Nanobody mutations against a Limosilactobacillus DUF1797 family protein

The nanobody covered a largely helical surface of a DUF1797 family protein from Limosilactobacillus. The site took in the start of the chain, an early helix with the loop after it, and a later helix, and it mixed hydrophobic side chains with polar and acidic ones.

Target sequence, possibly one domain of the protein: MDTDLSQIINRLVAMVDDRHPGVQSRMFNLYGIPLCEVQYFPKNHRFRVEKFRPEQHFEFDKLDLAAIEIYQCLEDFRESF

Starting nanobody (VHH): QVQLQESGGGLVQAGSSLRLACAATGSVSDLGLMGWYRQAPGKQRGMVAIITSSMRTKYADSVKGRFTISRDNAKNTVYLQMNSLKPEDTATYYCHAIQLAEDYGLIKMFNYWGQGTQVTVSS

Modelled complex:
């Protein structure tokens, strides 16, 4: 059974496995609204998560921590309705 | 390959407490995320609580302040302490784990689910 969290993790895994030397970026939206962006920095093996509502940013050296932050961002927005 | 076994469910009165446990066995290295989900009849399976190997947690709003997730990495076991139980907490509770393993320089994700343990809270 796939969960929202496992789907987020799959997207982050795809970023890491892409093997591009440059910074990669993915946007996470709900209901057509951009909520956060994740960047992956392959030289340092780090993730940056930028939330837009309110504006905040976080850095992680582990994929699962970045995934939880993104998941929290999306769930917090869902629960505001 | 990882096997998850839940225990600690039962029938209790509203206001009671229960403690669920989920033991992971098998190839248990690299279990990064563990958690609890629940499903009542006719409803979708929903997240209750998640914990990372670095002990970061996330809770569903409906259980905040009443439930506490914890993990013992030496025993590869995750726990859910459920206090102030309500009839609305009645569900089958499932243990979940996500394993991230490297294979030839690529990351592989594996999802594992337990068989579930029933929690029934009577009014």
């Amino acid at each position: 059974m796939d969960t929202d969290l496992s789907q987020i993790i799959n997207r982050l895994v795809a970023m890491v496995d892409d093997r591009h030397p440059g910074v990669q970026s993915r946007m996470f939206n709900l209901y057509g609204i951009p909520l956060c962006e994740v960047q992956y920095f392959p030289k340092n093996h780090r993730f940056r998560v930028e939330k837009f509502r309110p504006e905040q940013h976080f850095e992680f050296d582990k994929l699962d921590l970045a995934a939880i932050e993104i998941y929290q961002c999306l769930e917090d927005f869902r629960e505001s309705f | 390959q990882v096997q998850l076994q839940e225990s600690g469910g039962g029938l209790v009165q509203a206001g009671s407490s229960l403690r669920l446990a989920c033991a992971a066995t098998g190839s248990v290295s690299d279990l990064g995320l563990m958690g609890w989900y629940r499903q009542a009849p006719g409803k979708q399976r929903g997240m209750v609580a998640i914990i990372t190997s670095s002990m970061r947690t996330k809770y569903a709003d409906s259980v905040k302040g009443r439930f506490t997730i914890s993990r013992d990495n030496a025993k590869n076991t995750v726990y859910l302490q459920m206090n102030s139980l309500k009839p609305e907490d009645t569900a089958t509770y499932y243990c979940h784990a996500i394993q991230l393993a490297e294979d030839y320089g690529l990351i592989k994700m594996f999802n594992y689910w337990g068989q579930g343990t029933q929690v029934t809270v009577s009014s």

The structures and binding outcomes described here were all computed, and none was measured. Residues are numbered sequentially along each chain, without an antibody numbering scheme. Each mutant was made from the best design so far and compared with it. Mutations are always in the nanobody, and the residues they touch belong to the target.

The first mutant changed arginine 56 to tyrosine in CDR2 and isoleucine 107 to leucine in CDR3. Arg56 had rested on the target's Leu65, while Ile107 had covered Val13 and Val16 and made a backbone hydrogen bond to Asp17. Predicted binding was stronger, and both mutations were kept. Tyr56 reached Ile68 as well as Leu65, and Leu107 preserved the contacts of isoleucine. Wider hydrophobic coverage may have helped, although the two effects could not be separated and some packing by the nanobody's Leu33 and Ile50 was lost.

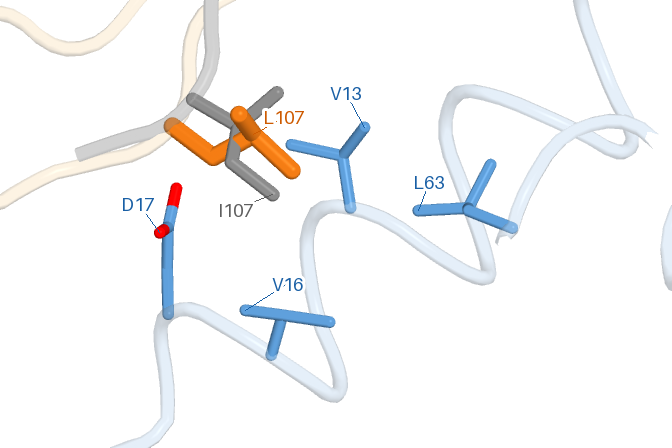
Isoleucine 107 to leucine beside the target's Val13, Val16, Asp17 and Leu63, with the old side chain in gray, the new one in orange and target residues in blue. Here and below, any dashes link polar atoms that lie close in one sampled model; some don't hold up in repeat predictions, and the text doesn't count them.

Next came asparagine 111 to glutamate, at a CDR3 position that only grazed Met1, Asp2 and Ser6. The mutant ranked about the same and was not adopted. Glu111 formed a hydrogen bond to Ser6 but brought a negative charge close to Asp2, and the two effects may have cancelled.

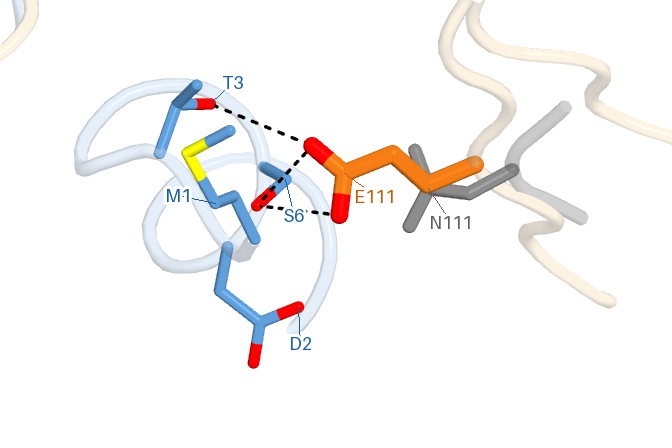
Asparagine 111 to glutamate near the target's Met1, Asp2, Thr3 and Ser6.

Leucine 33 to methionine in CDR1 was paired with glycine 105 to asparagine in CDR3. Leu33 had packed against Leu5, and the backbone of Gly105 had hydrogen-bonded to Arg19. This mutant ranked far lower and was dropped. It could not be placed reliably on the target, so its contacts offered no explanation. Glycine allows backbone shapes that other residues resist, which the loop may have needed, but the methionine could also have been responsible.

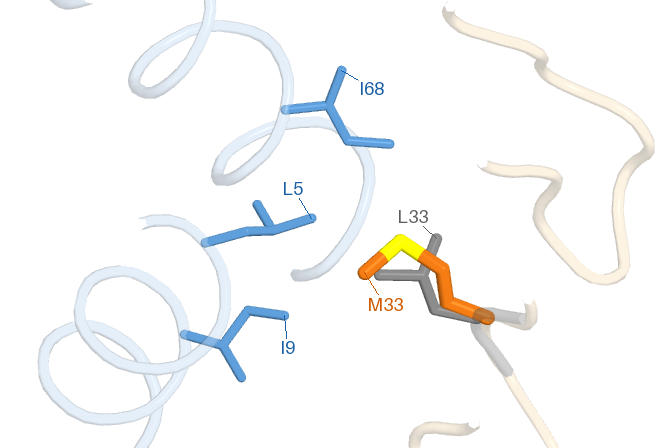
Leucine 33 to methionine, overlaid on the earlier design's pose, with the target's Leu5, Ile9 and Ile68.

Methionine 109 to serine altered a CDR3 residue that lay across Ser6, Ile9 and Asn10. Predicted binding weakened, so methionine stayed. Ser109 made a hydrogen bond to Asn10 but gave up the packing along the helix. An exposed hydrogen bond, competing with water, was probably a poor exchange for covering Ile9.

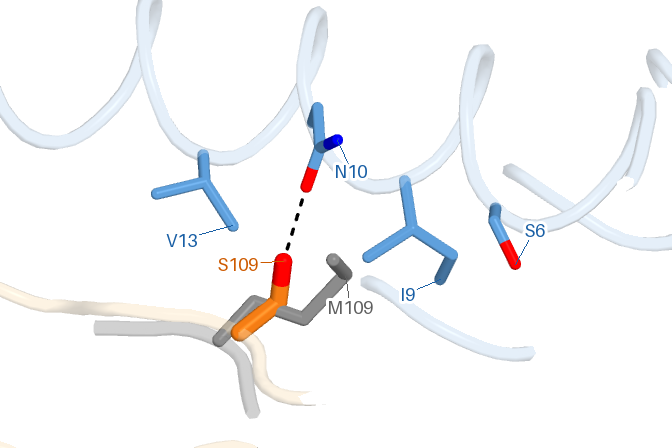
Methionine 109 to serine beside the target's Ser6, Ile9, Asn10 and Val13.

In CDR1, glycine 32 to alanine added a methyl group where the nanobody just brushed Asp64. The mutant ranked higher and became the best design so far. Ala32 itself still made only light contact, but its neighbor Leu33 now packed against Asp64. Alanine restricts the backbone more than glycine, so it may have steadied the loop against the helix.

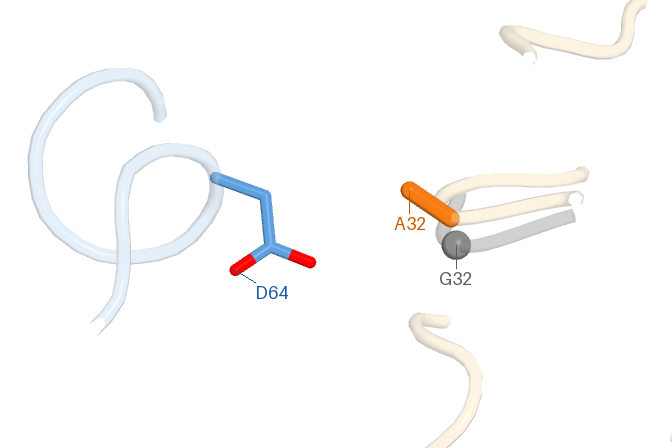
Glycine 32 to alanine next to the target's Asp64.

Methionine 109 to serine and asparagine 111 to glutamate were then tried together, replacing the packing on Ser6, Ile9 and Asn10 and the light contact with Met1, Asp2 and Ser6. Predicted binding was much weaker, and the pair was discarded. Ser109 bonded to Asn10, and Glu111 to Thr3 and Ser6, but the glutamate again sat near Asp2 and the nanobody's Trp113 lost contact with Met1. The new hydrogen bonds apparently could not repay the lost packing and the charge repulsion.

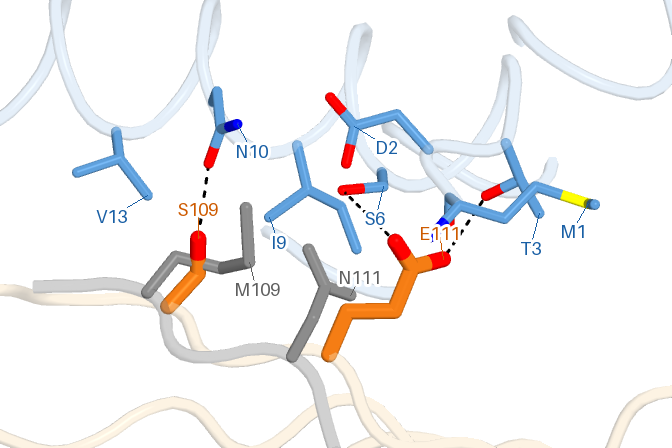
Methionine 109 to serine and asparagine 111 to glutamate, with the target's Met1, Asp2, Thr3, Ser6, Ile9, Asn10 and Val13.

Another mutant combined serine 54 to glutamine in CDR2 with leucine 100 to tyrosine in CDR3. Ser54 had no consistent partner, and Leu100 lightly touched Ile9, Val13 and Leu63. It ranked lower and was set aside. Gln54 only skimmed Lys62, while Tyr100 packed against Ile9. These contacts did not explain the decline.

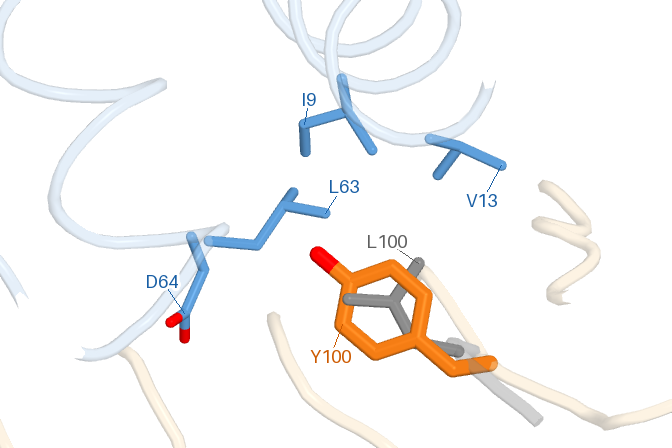
Leucine 100 to tyrosine among the target's Ile9, Val13, Leu63 and Asp64.

Alanine 32 to threonine and leucine 33 to tyrosine changed adjacent CDR1 residues, the first grazing Asp64 and the second packed against it. The result was far weaker predicted binding, and neither was kept. Thr32 hydrogen-bonded to Asp64, and Tyr33 bonded to its backbone while contacting Leu5, Ile9, Asp64 and Ile68. Despite these added contacts, the larger side chains may have crowded the space between the helices or buried polar groups at a cost.

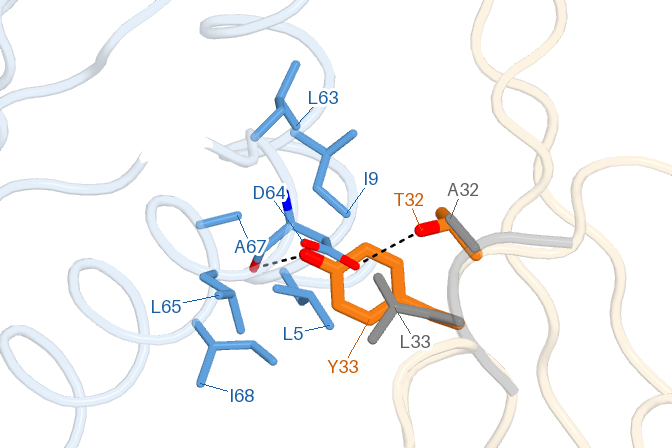
Alanine 32 to threonine and leucine 33 to tyrosine, with the target's Leu5, Ile9, Leu63, Asp64, Leu65, Ala67 and Ile68.

Leucine 107 to tyrosine replaced the residue that covered Val13 and Val16 and bonded through its backbone to Asp17. The mutant ranked lower, and leucine was retained. Tyr107 reached Leu63 as well as both valines, but the hydrogen bond disappeared and the nanobody shifted, rearranging its CDR1 and CDR2 contacts. The ring was probably too bulky to fit with the loop in its earlier position.

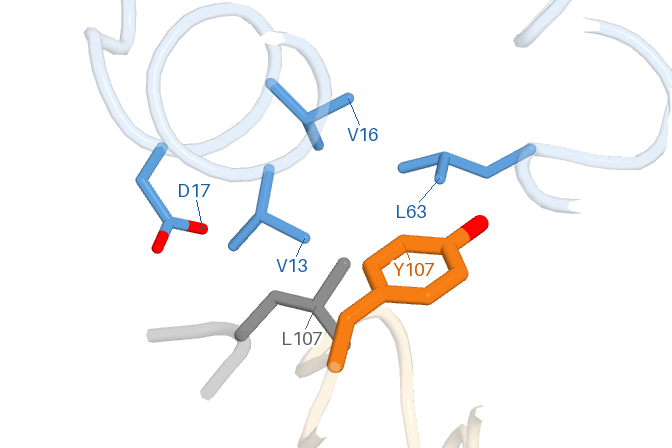
Leucine 107 to tyrosine beside the target's Val13, Val16, Asp17 and Leu63.

Leucine 100 to tyrosine returned, this time with leucine 106 to tyrosine, also in CDR3. Leu100 had been in loose contact with Ile9, Val13 and Leu63, and Leu106 had rested on Asp17. Predicted binding was weaker, so the design stayed unchanged. Tyr100 packed against Ile9 and Leu63, and Tyr106 against Asp17 and Arg19. Both mutants with Tyr100 had ranked lower, hinting that its ring suited this spot poorly, though it was never tested alone.

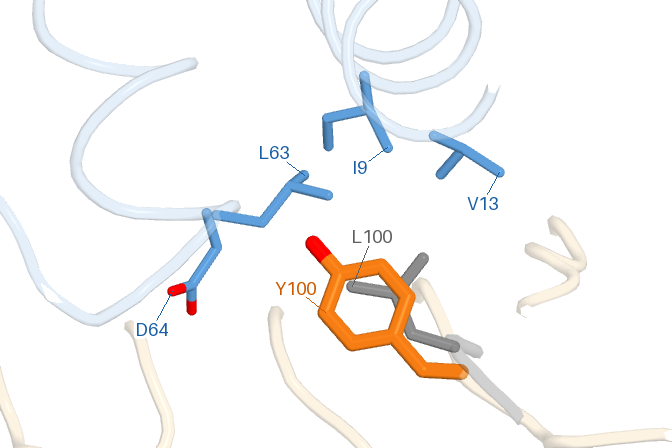
Leucine 100 to tyrosine with the target's Ile9, Val13, Leu63 and Asp64.

Alanine 32 to proline was combined with isoleucine 98 to histidine in CDR3. Ala32 had brushed Asp64, and Ile98 had packed against Ser6 and Ile9. The mutant ranked much lower and was rejected. No dependable bound arrangement emerged, leaving the cause uncertain. Proline may have distorted CDR1, or the polar histidine may have been a poor partner for Ile9.

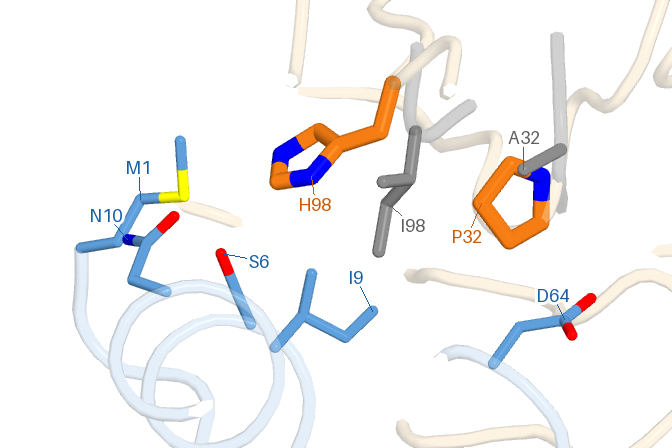
Alanine 32 to proline and isoleucine 98 to histidine, with the target's Met1, Ser6, Ile9, Asn10 and Asp64.

Three CDR2 mutations came together: threonine 52 to alanine, tyrosine 56 to arginine and lysine 58 to leucine. Thr52 had grazed Asp64, Leu65 and Ile68, Tyr56 had covered Leu65 and Ile68, and Lys58 had lain on Tyr71 and Gln72, with a hydrogen bond to the latter. Predicted binding strengthened, and all three were carried forward. Ala52 kept the same light contacts. The restored Arg56 retained the tyrosine's packing and added a salt bridge to Glu69 and a hydrogen bond to Gln72, while Leu58 covered Ile68, Tyr71 and Gln72. Arg56 had lacked those polar contacts in the starting design, so its new neighbors may have helped position it, but no single mutation could be credited.

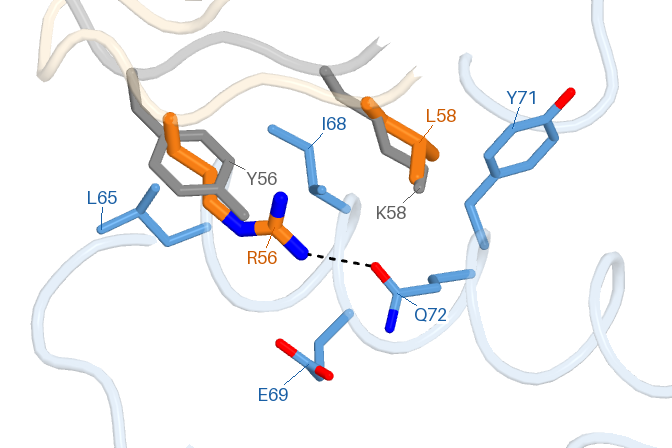
Tyrosine 56 to arginine and lysine 58 to leucine along the target's Leu65, Ile68, Glu69, Tyr71 and Gln72.

Asparagine 111 to glutamate was retested in this design, where Asn111 still sat loosely by Met1, Asp2 and Ser6. Predicted binding was essentially unchanged, and asparagine stayed. Glu111 approached Asp2 without the Ser6 hydrogen bond, and the nanobody's Trp113 lost its packing on Met1. Since the ranking held even without that bond, this peripheral position probably just mattered little.

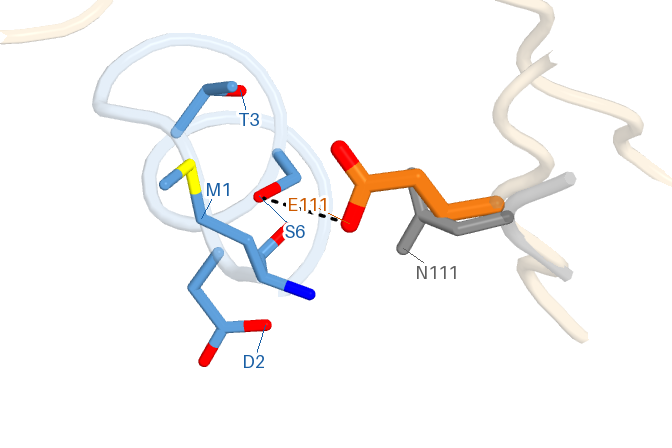
Asparagine 111 to glutamate beside the target's Met1, Asp2, Thr3 and Ser6.

Leucine 33 to tyrosine was next paired with leucine 107 to alanine. Leu33 had packed against Leu5, Asp64 and Ile68, and Leu107 had held Val13, Val16 and the backbone bond to Asp17. The pair ranked far lower and was dropped. Tyr33 added contact with Ile9 and hydrogen bonds to the backbone of Asp64 and Ile68. Ala107 only skimmed Val13, Asp17 and Leu63 and lost its hydrogen bond. Uncovering the valines was a plausible cost, as was crowding by Tyr33.

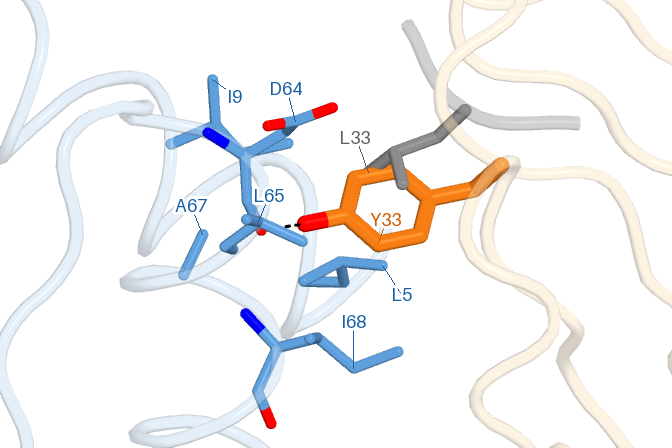
Leucine 33 to tyrosine among the target's Leu5, Ile9, Asp64, Leu65, Ala67 and Ile68.

Leucine 106 to tryptophan and asparagine 111 to tyrosine replaced one residue resting on Asp17 and another grazing Met1, Asp2 and Ser6. The ranking hardly moved, and neither was adopted. Trp106 extended to Arg19, while Tyr111 packed against Met1, Asp2 and Ser6 and hydrogen-bonded to Asp2. Extra contacts at these polar edges of the site seemed to be worth little.

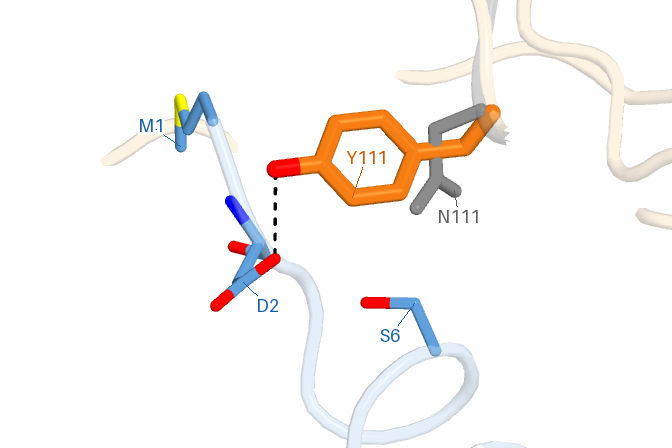
Asparagine 111 to tyrosine near the target's Met1, Asp2 and Ser6.

Leucine 33 to isoleucine came with serine 53 to tyrosine in CDR2. Leu33 had sat against Leu5, Asp64 and Ile68, and Ser53 had just reached Asp64. This mutant ranked higher and became the best design so far. Ile33 kept the same partners, Tyr53 made no lasting contact, and the nanobody's Ile50 moved its packing from Leu5 to Ile68. Isoleucine may have fitted more snugly, but the contacts did not clearly explain the gain or rule out an indirect effect of Tyr53.

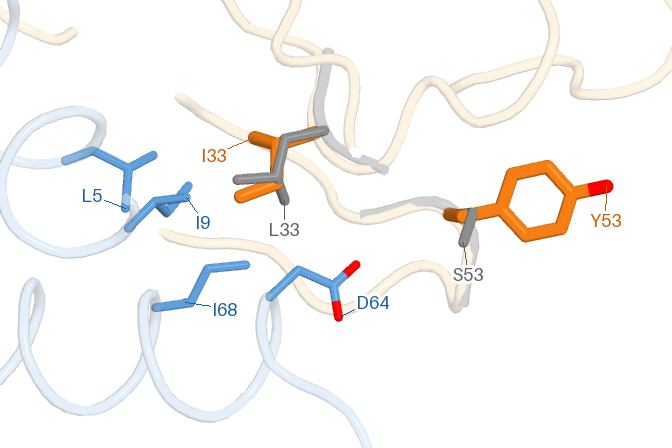
Leucine 33 to isoleucine and serine 53 to tyrosine, with the target's Leu5, Ile9, Asp64 and Ile68.

A CDR3 mutant combined leucine 100 to methionine, glycine 105 to alanine and asparagine 111 to glycine. Leu100 had lightly touched Ile9, Val13, Leu63 and Asp64, Gly105 had bonded to Arg19, and Asn111 had grazed Asp2 and Ser6. Predicted binding was far weaker, and the mutant was discarded. Met100 packed against Leu63, but Ala105 and Gly111 had no steady partners. Both mutants lacking Gly105 had fallen sharply, suggesting that the loop relied on it, although each carried other mutations.

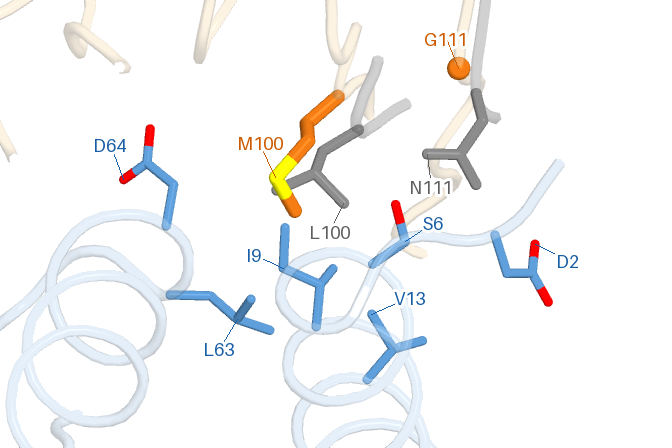
Leucine 100 to methionine and asparagine 111 to glycine, with the target's Asp2, Ser6, Ile9, Val13, Leu63 and Asp64.

The best design overall carried glycine 32 to alanine, leucine 33 to isoleucine, threonine 52 to alanine, serine 53 to tyrosine, lysine 58 to leucine and isoleucine 107 to leucine, with position 56 back at arginine. It ranked far higher than the starting nanobody, and its interface was predicted with confidence.

Final sequence: QVQLQESGGGLVQAGSSLRLACAATGSVSDLAIMGWYRQAPGKQRGMVAIIAYSMRTLYADSVKGRFTISRDNAKNTVYLQMNSLKPEDTATYYCHAIQLAEDYGLLKMFNYWGQGTQVTVSS

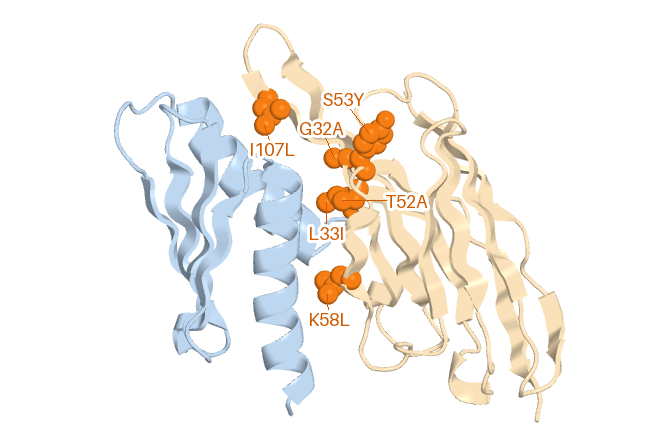
The final complex, with the target in pale blue, the nanobody in pale orange and side chains that differ from the start as orange spheres.

The predictions favored medium-sized hydrophobic side chains across the target's two helices. On the early helix, the nanobody's Ile98 and Met109 covered Ile9, and Leu107 covered Val13. Backbone hydrogen bonds from Leu107 to Asp17 and from Gly105 to Arg19 held CDR3 beside them, while framework residues Tyr37 and Trp113 met the start of the target chain. At the later helix, the favored design placed a small Ala32 on Asp64, Ile33 between Leu5 and Ile68, Ile50 and Leu58 around Tyr71, and a positively charged Arg56 by Glu69 and Gln72.

The predictions argued against serine at nanobody position 109 and tyrosine at 107, each tested alone. On evidence from combined mutations only, they also disfavored tyrosine at 33 or 100, threonine or proline at 32, histidine at 98, alanine at 107 and replacing Gly105. Added contacts at 106 and 111 brought no predicted gain. Overall, the computed complexes favored a close hydrophobic fit and preserved backbone bonds over bulkier side chains or additional hydrogen bonds.